Shaping a minibinder against glutaredoxin

The binder covers a mostly helical surface of glutaredoxin, a small redox protein. A proline, a methionine, a leucine and two phenylalanines give this patch its nonpolar character, while threonines, serines, aspartates and an arginine offer polar partners. The binder has 63 residues and meets the patch with three helices and their connecting loops.

Target sequence: MSSTQPEIIIYATKTCPFCTMAKSLLDGKGLTYDVIDVGTDRSMWQELQEKTGRNTVPQVFVGEQHIGGFDDLSAADRSGELDQILAK

Starting binder: SPEEEARRRLIAKIKAVLRKIGLDNPNIINLIESGKWPAATLREIYDGLRRILAKNRALAAQQ

Here is the predicted structure of the unmutated complex.
């Protein structure tokens, strides 16, 4: 059985409550994701800043598309935009 | 205890804001009710959710 879900990546830290809430949102939708812990891997933190210009977590990507932080993720989910992105 | 009662009230406030912004699904509710969050963290969550609610209302007013 093959998965058709695009790759989802969350840049996060272990103690960030909105990172945990972002994961919970994705879990509730039955989605899988990979976590890049920027608190323990400085190169990943540098990568995040270069990709997004952001110095906050969480930051969520679906494939190559930067969704944003928790507020952006929750808005995209509520509007149905996240489901549309995932369907591609 | 007074601390437990204050925590319960804060959790209730968080759940109310979650409902208003449409994020009151079971996974998030269970996370908030889990009992593993210090009061300072619950306050941080509440404040962040209120910012999201305010942003949503501002966007709706522009529509």
């Amino acid at each position: 059985m093959s998965s058709t879900q695009p790759e989802i990546i969350i840049y996060a830290t272990k103690t960030c409550p909105f990172c945990t809430m972002a994961k919970s949102l994705l879990d509730g939708k039955g989605l899988t994701y990979d976590v890049i812990d920027v608190g323990t891997d400085r190169s990943m933190w540098q990568e995040l800043q270069e990709k997004t210009g952001r110095n906050t977590v969480p930051q969520v990507f679906v494939g190559e598309q930067h969704i944003g932080g928790f507020d952006d993720l929750s808005a995209a989910d509520r509007s149905g935009e996240l489901d549309q992105i995932l369907a591609k | 205890s007074p601390e437990e009662e204050a925590r319960r009230r804060l959790i209730a406030k968080i759940k109310a804001v979650l409902r208003k912004i449409g994020l009151d699904n079971p996974n998030i509710i269970n996370l908030i009710e889990s009992g593993k969050w210090p009061a300072a963290t619950l306050r941080e969550i509440y404040d962040g959710l209120r910012r999201i609610l305010a942003k949503n209302r501002a966007l709706a007013a522009q529509q």

Every structure and outcome here is computed, and none comes from a measurement. Each variant is built on the working design, the best so far, and compared with it. Glutaredoxin's residues are always marked as the target's; all others belong to the binder.

Asn27 makes a backbone hydrogen bond to target Ser24 and rests against target Gly28, while Lys13 has no lasting contact. Do methionine in place of Lys13 and phenylalanine in place of Asn27 affect binding?

Prediction: They don't appear to, and neither is kept. Phe27 lies against target Asp27 and Gly28 without the hydrogen bond, perhaps an even trade.

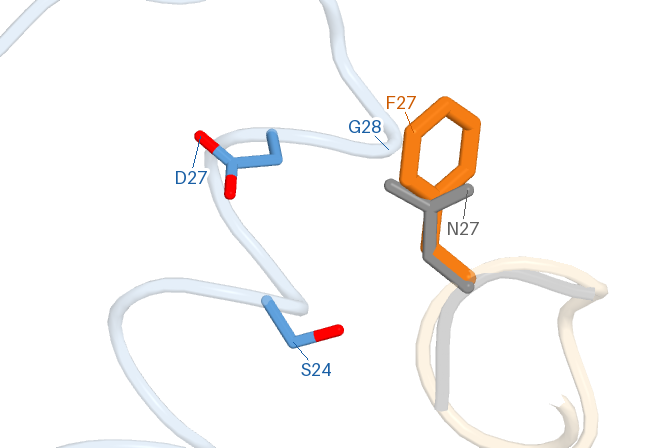
Phenylalanine (orange) in place of Asn27 (gray), with target Ser24, Asp27 and Gly28 (blue). The close-ups each come from a single predicted structure, whose polar contacts are dashed; the text counts only contacts that most of the models share.

Ile52, in the third helix, sits against target Phe70 and Asp71. Does threonine in place of Ile52 improve binding, or is it a liability?

Prediction: It's a liability. No reliable bound arrangement emerges, but a smaller, polar side chain is plausibly a poorer partner for the target's aromatic ring.

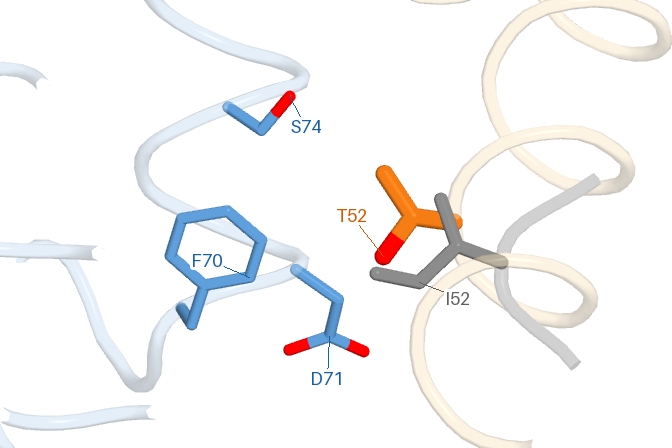
Threonine in place of Ile52, with target Phe70, Asp71 and Ser74.

Ile21 makes a backbone hydrogen bond to target Arg78, Leu31 touches target Thr20 and Met21, and Lys55 forms a salt bridge with target Asp71. Would tyrosine in place of both Ile21 and Lys55, with phenylalanine in place of Leu31, hurt the binder's grip?

Prediction: Yes, binding is expected to weaken. The binder cannot be placed with confidence. Three added rings may crowd the interface, and tyrosine cannot form the salt bridge.

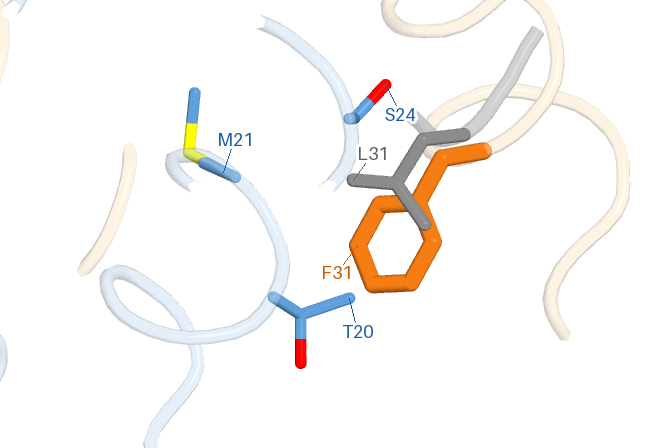
Phenylalanine in place of Leu31, laid onto the earlier pose, with target Thr20, Met21 and Ser24.

Leu49, in the third helix, nestles against target Phe18 and Met21. Does the variant with isoleucine in place of Leu49 gain or lose affinity?

Prediction: It loses affinity, and its contacts are uncertain. The two side chains are equal in size, so shape probably matters: isoleucine branches closer to the backbone.

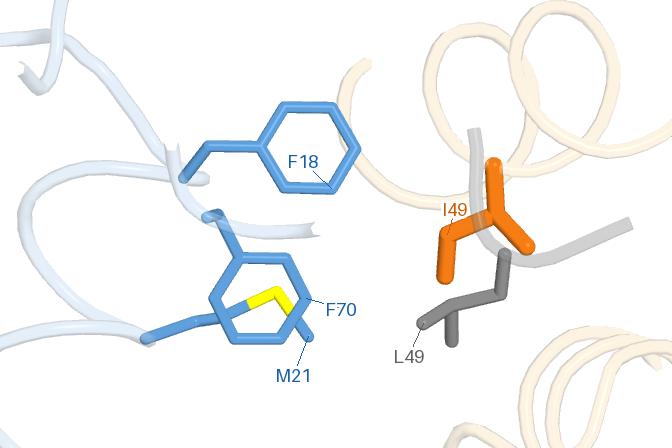
Isoleucine in place of Leu49, with target Phe18, Met21 and Phe70.

Ile28, in the second helix, touches target Leu25, and Asn56, in the third, only grazes target Arg78. Do leucine in place of Ile28 and aspartate in place of Asn56 weaken or strengthen binding?

Prediction: They strengthen it, and both enter the working design. Leu28 meets target Met21, Asp56 forms a salt bridge with target Arg78, and Leu23 now touches that arginine too. Charge pairing and repacking could both contribute, and their effects cannot be separated.

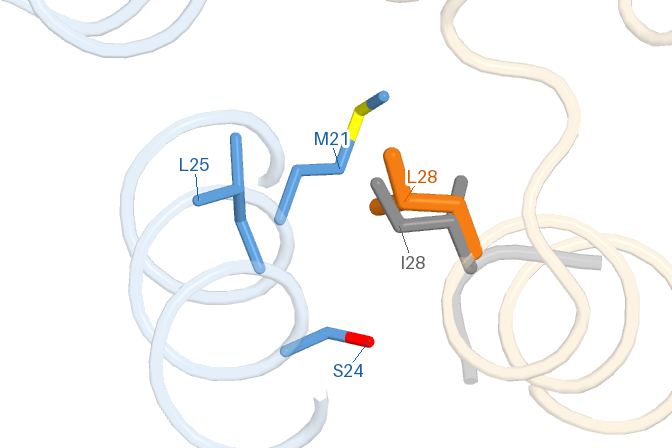
Leucine in place of Ile28, with target Met21, Ser24 and Leu25.

Leu31 covers target Thr20 and Met21, and Leu49 covers target Phe18 and Met21. Do methionine in place of Leu31 and valine in place of Leu49 affect binding?

Prediction: They seem to, as modelled binding weakens. Met31 keeps both contacts and adds target Ser24, but Val49 reaches only target Phe18. Valine branches early, like isoleucine, and may fit poorly for the same reason.

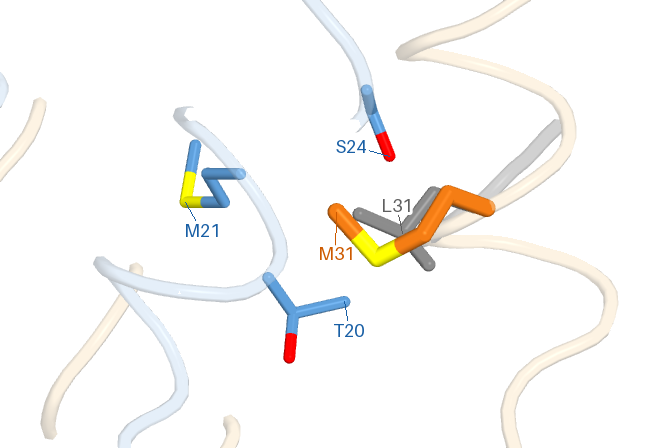
Methionine in place of Leu31, with target Thr20, Met21 and Ser24.

Leu18, in the first helix, just brushes target Met21, while Leu49 contacts target Phe18 and Met21. Are glycine in place of Leu18 and valine in place of Leu49 an improvement or a liability?

Prediction: They are a large liability. Gly18 has no lasting contact, and Val49 retains only target Phe18. Leu28 picks up target Ser24, Leu25 and Phe70, while Leu23 loses target Ser74 and Arg78. Glycine may destabilize the helix and leave a cavity that shifts its neighbours.

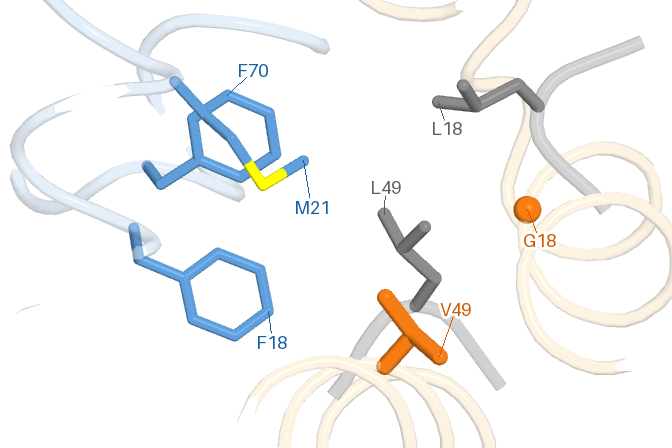
Valine in place of Leu49 and glycine in place of Leu18, with target Phe18, Met21 and Phe70.

Trp37, in a loop, lies against target Pro17 and Thr20. Would isoleucine in place of Trp37 hurt the binder's grip?

Prediction: Yes, it would weaken binding. Ile37 holds neither contact. Flat aromatic rings stack well on proline, and isoleucine probably lacks the shape and reach to substitute.

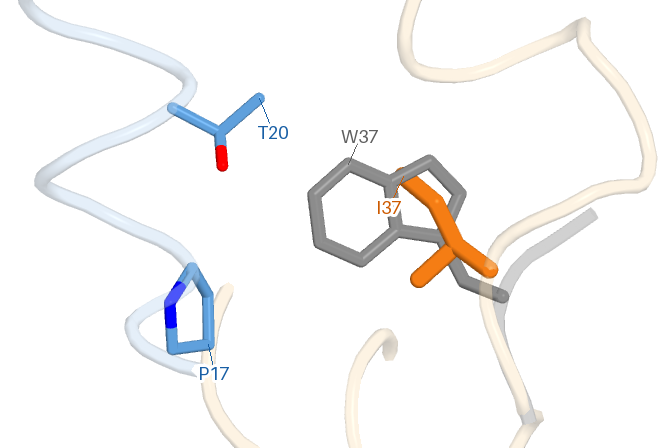
Isoleucine in place of Trp37, with target Pro17 and Thr20.

Leu31 and Leu49 share target Met21 and also touch target Thr20 and Phe18, respectively. Does the binder gain or lose affinity with tryptophan in place of Leu31 and isoleucine in place of Leu49?

Prediction: It loses a great deal, and no dependable pose is found. Ile49 is already unfavourable alone in the starting design, and the bulky tryptophan may add crowding.

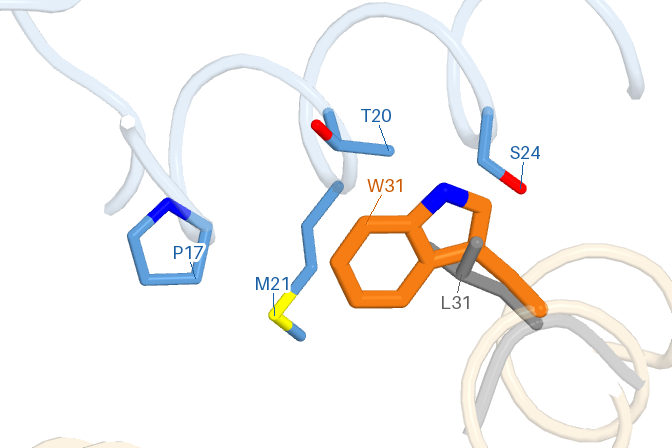
Tryptophan in place of Leu31, laid onto the earlier pose, with target Pro17, Thr20, Met21 and Ser24.

Lys36 sits in a loop and has no regular partner on the target. Does glutamate in place of Lys36 weaken or strengthen binding?

Prediction: Neither; computed binding is steady, and lysine stays. Glu36 finds no partner either, which probably explains why reversing the charge matters so little.

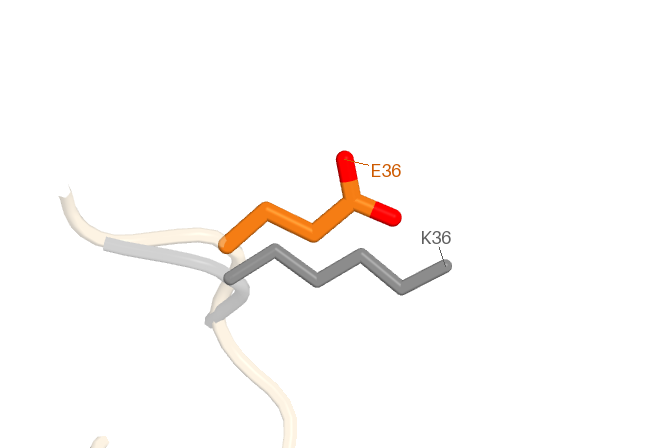
Glutamate in place of Lys36, with no target residue close enough to draw.

Trp37 covers target Pro17 and Thr20 with its double ring. Does phenylalanine in place of Trp37 affect binding?

Prediction: It doesn't appear to, so the working design is unchanged. Phe37 preserves both contacts. Set beside the isoleucine result, this suggests that one aromatic ring is enough.

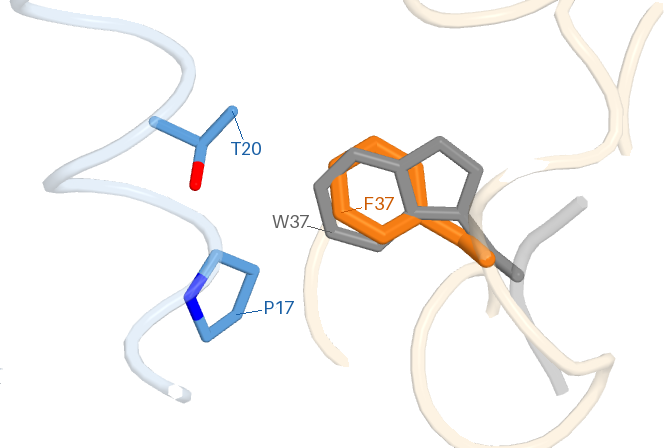
Phenylalanine in place of Trp37, with target Pro17 and Thr20.

Target Arg78 has a backbone hydrogen bond with Ile21 and a salt bridge with Asp56, while Leu31 touches target Thr20 and Met21. Do lysine in place of Ile21, phenylalanine in place of Leu31 and glutamate in place of Asp56 improve binding, or are they a liability?

Prediction: They are a severe liability, and the pose is uncertain. Lysine might repel the arginine, the ring might crowd its site, or the longer acid might pair poorly; none is tested alone.

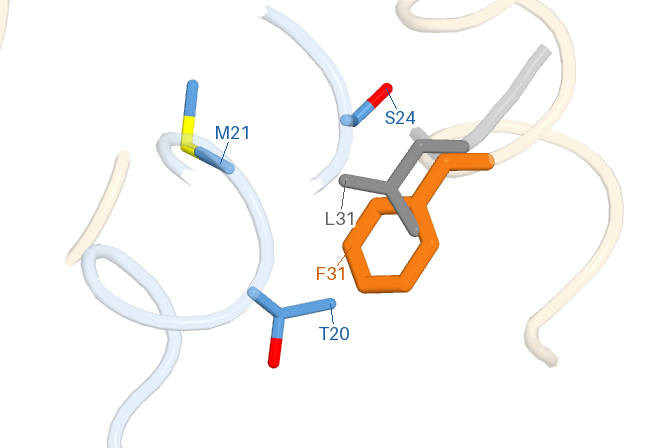
Phenylalanine in place of Leu31, overlaid on the earlier pose, with target Thr20, Met21 and Ser24.

Asn27 hydrogen bonds with target Ser24 and touches target Gly28, Trp37 covers target Pro17 and Thr20, and Thr41 also meets that proline. Would phenylalanine in place of both Asn27 and Trp37, with glutamine in place of Thr41, hurt the binder's grip?

Prediction: No, they would improve it, and all three are carried forward. Phe27 keeps a backbone hydrogen bond to target Ser24 and lies on target Asp27 and Gly28. Phe37 and Gln41 retain their predecessors' contacts, and Gln41 adds a hydrogen bond to the backbone of target Thr15. Leu28, Ile32 and Lys36 gain target Ser24, Met21 and Thr20, respectively, while Lys55 loses its salt bridge. Glutamine's longer reach is a plausible explanation, since each phenylalanine appears earlier in a neutral variant, but the three may act together.

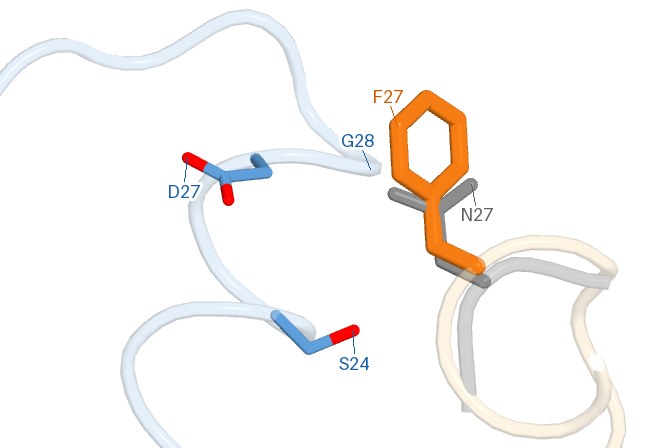
Phenylalanine in place of Asn27, with target Ser24, Asp27 and Gly28.

Leu28 now rests on target Met21 and Ser24. Does the variant with methionine in place of Leu28 gain or lose affinity?

Prediction: It loses affinity. Met28 and Leu23 both gain target Leu25, but Leu23 gives up target Ser74 and Arg78, and Phe27 loses its backbone hydrogen bond. The longer side chain may nudge its neighbours out of position.

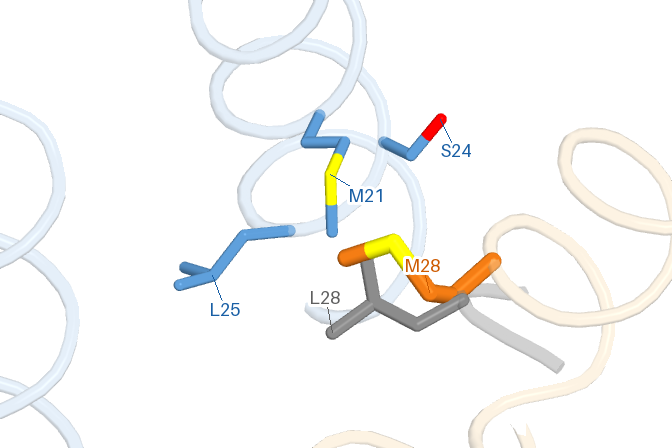
Methionine in place of Leu28, with target Met21, Ser24 and Leu25.

Phe27 contacts target Ser24, Asp27 and Gly28, Phe37 covers target Pro17 and Thr20, and Gly48 skims target Phe18. Do histidine in place of Phe27, leucine in place of Phe37 and valine in place of Gly48 weaken or strengthen binding?

Prediction: They weaken it greatly, leaving no trustworthy pose. Losing the ring at position 37 could contribute, as could adding bulk where glycine may leave room for target Phe18.

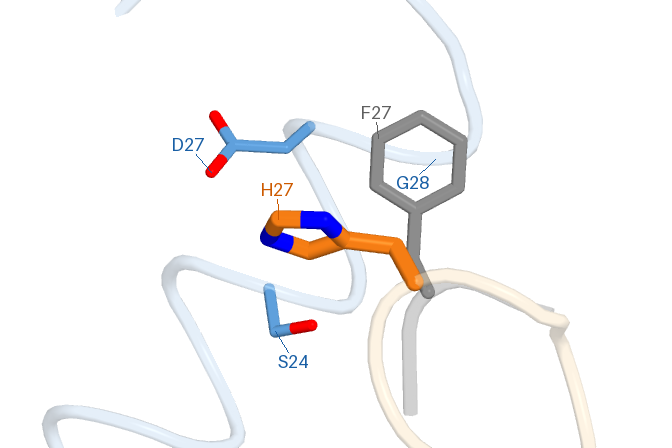
Histidine in place of Phe27, laid onto the earlier pose, with target Ser24, Asp27 and Gly28.

Phe27 spans target Ser24, Asp27 and Gly28, Ile32 touches target Met21, and Leu49 meets target Phe18 and Met21. Do threonine in place of Phe27, valine in place of Ile32 and methionine in place of Leu49 affect binding?

Prediction: They seem to, with binding expected to weaken. Thr27 contacts target Ser24 and Gly28 but misses target Asp27, Val32 scarcely reaches target Met21, and Met49 holds only target Phe18. Thinner packing may outweigh the return of the Lys55 salt bridge.

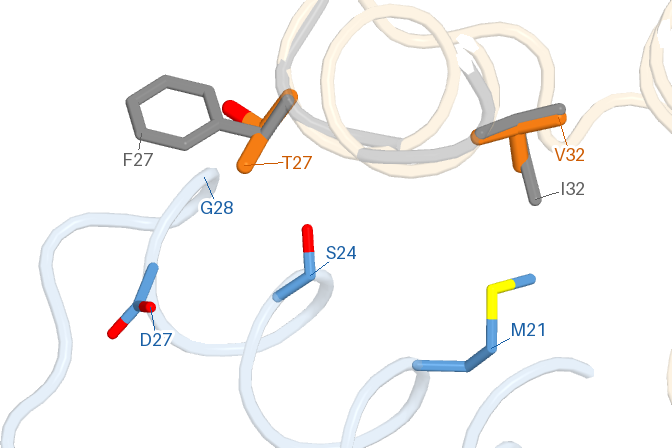
Threonine in place of Phe27 and valine in place of Ile32, with target Met21, Ser24, Asp27 and Gly28.

Pro38, in the loop beside Phe37, makes no lasting contact with the target. Does serine in place of Pro38 improve binding, or is it a liability?

Prediction: It improves binding and joins the working design. Ser38 makes no lasting contact either, while Leu28 loses target Ser24 and Leu49 loses target Met21. The contacts do not explain this gain.

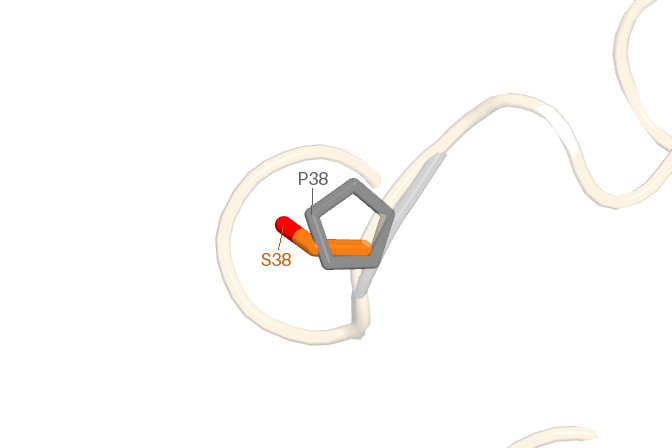
Serine in place of Pro38, with no target residue close enough to draw.

Neither Lys13, in the first helix, nor Pro26, in the second, consistently touches the target. Would methionine in place of Lys13 and lysine in place of Pro26 hurt the binder's grip?

Prediction: No, binding should hold steady, and neither mutation is kept. Both new residues stay off the interface, and Leu49 regains target Met21 without evident benefit.

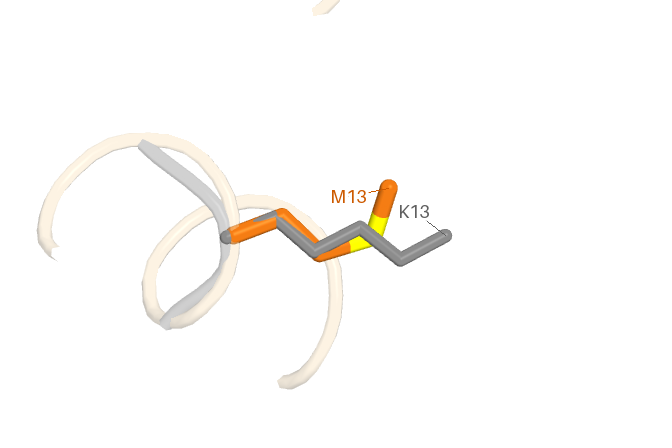
Methionine in place of Lys13, with no target residue close enough to draw.

Ala16, in the first helix, has no regular target contact. Does the variant with glutamate in place of Ala16 gain or lose affinity?

Prediction: Neither; modelled affinity is about the same, and alanine stays. Ile21 picks up packing against target Arg78 and Leu49 against target Met21, but Glu16 itself has no partner, which may be why it is tolerated.

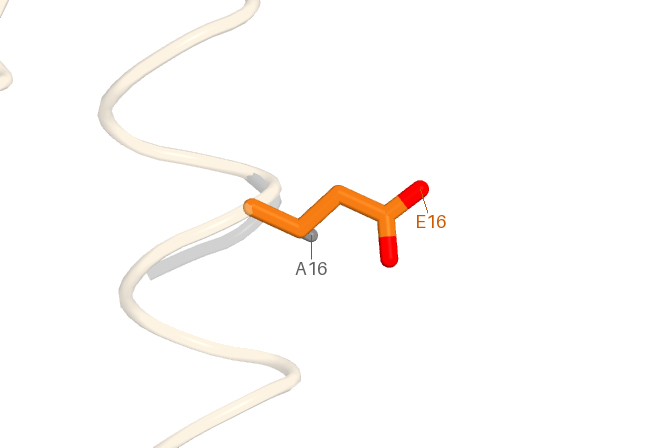
Glutamate in place of Ala16, with no target residue close enough to draw.

The best design overall carries Phe27, Leu28, Phe37, Ser38, Gln41 and Asp56. It is predicted to bind far better than the starting binder, and its interface is modelled with confidence.

Final binder: SPEEEARRRLIAKIKAVLRKIGLDNPFLINLIESGKFSAAQLREIYDGLRRILAKDRALAAQQ

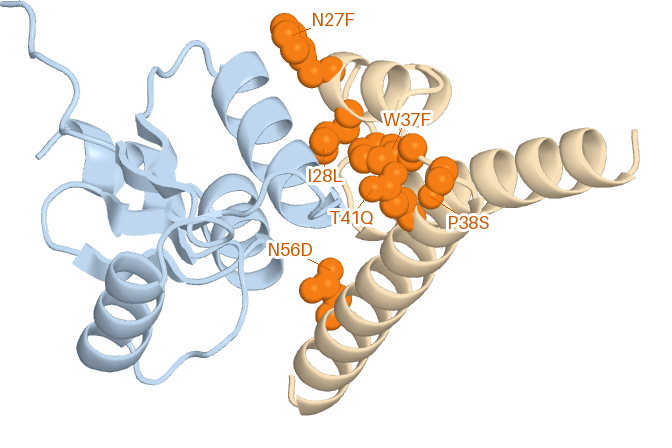
The final complex, with the target pale blue, the binder pale orange and side chains that differ from the start as orange spheres.

Against this target, the predictions favor a closely fitted nonpolar centre: Leu28, Leu31 and Ile32 around target Met21, Leu49 on target Phe18, and Leu23 and Ile52 on target Phe70. Target Pro17 appears to suit an aromatic ring at position 37, with Glu44 and Ile45 alongside. Around this centre, the favored design pairs Gln41 with the backbone of target Thr15, Asp56 with target Arg78, and Lys55, seemingly less essential, with target Asp71. Ile21 and Phe27 add backbone hydrogen bonds to target Arg78 and Ser24, and serine is preferred to proline at position 38.

The predictions argue against isoleucine at 37 or 49, threonine at 52 and methionine at 28. Every replacement of Leu49 occurs in a poorer variant, as do larger residues at 31 and glycine at 18, though those last two changes are seen only alongside other mutations.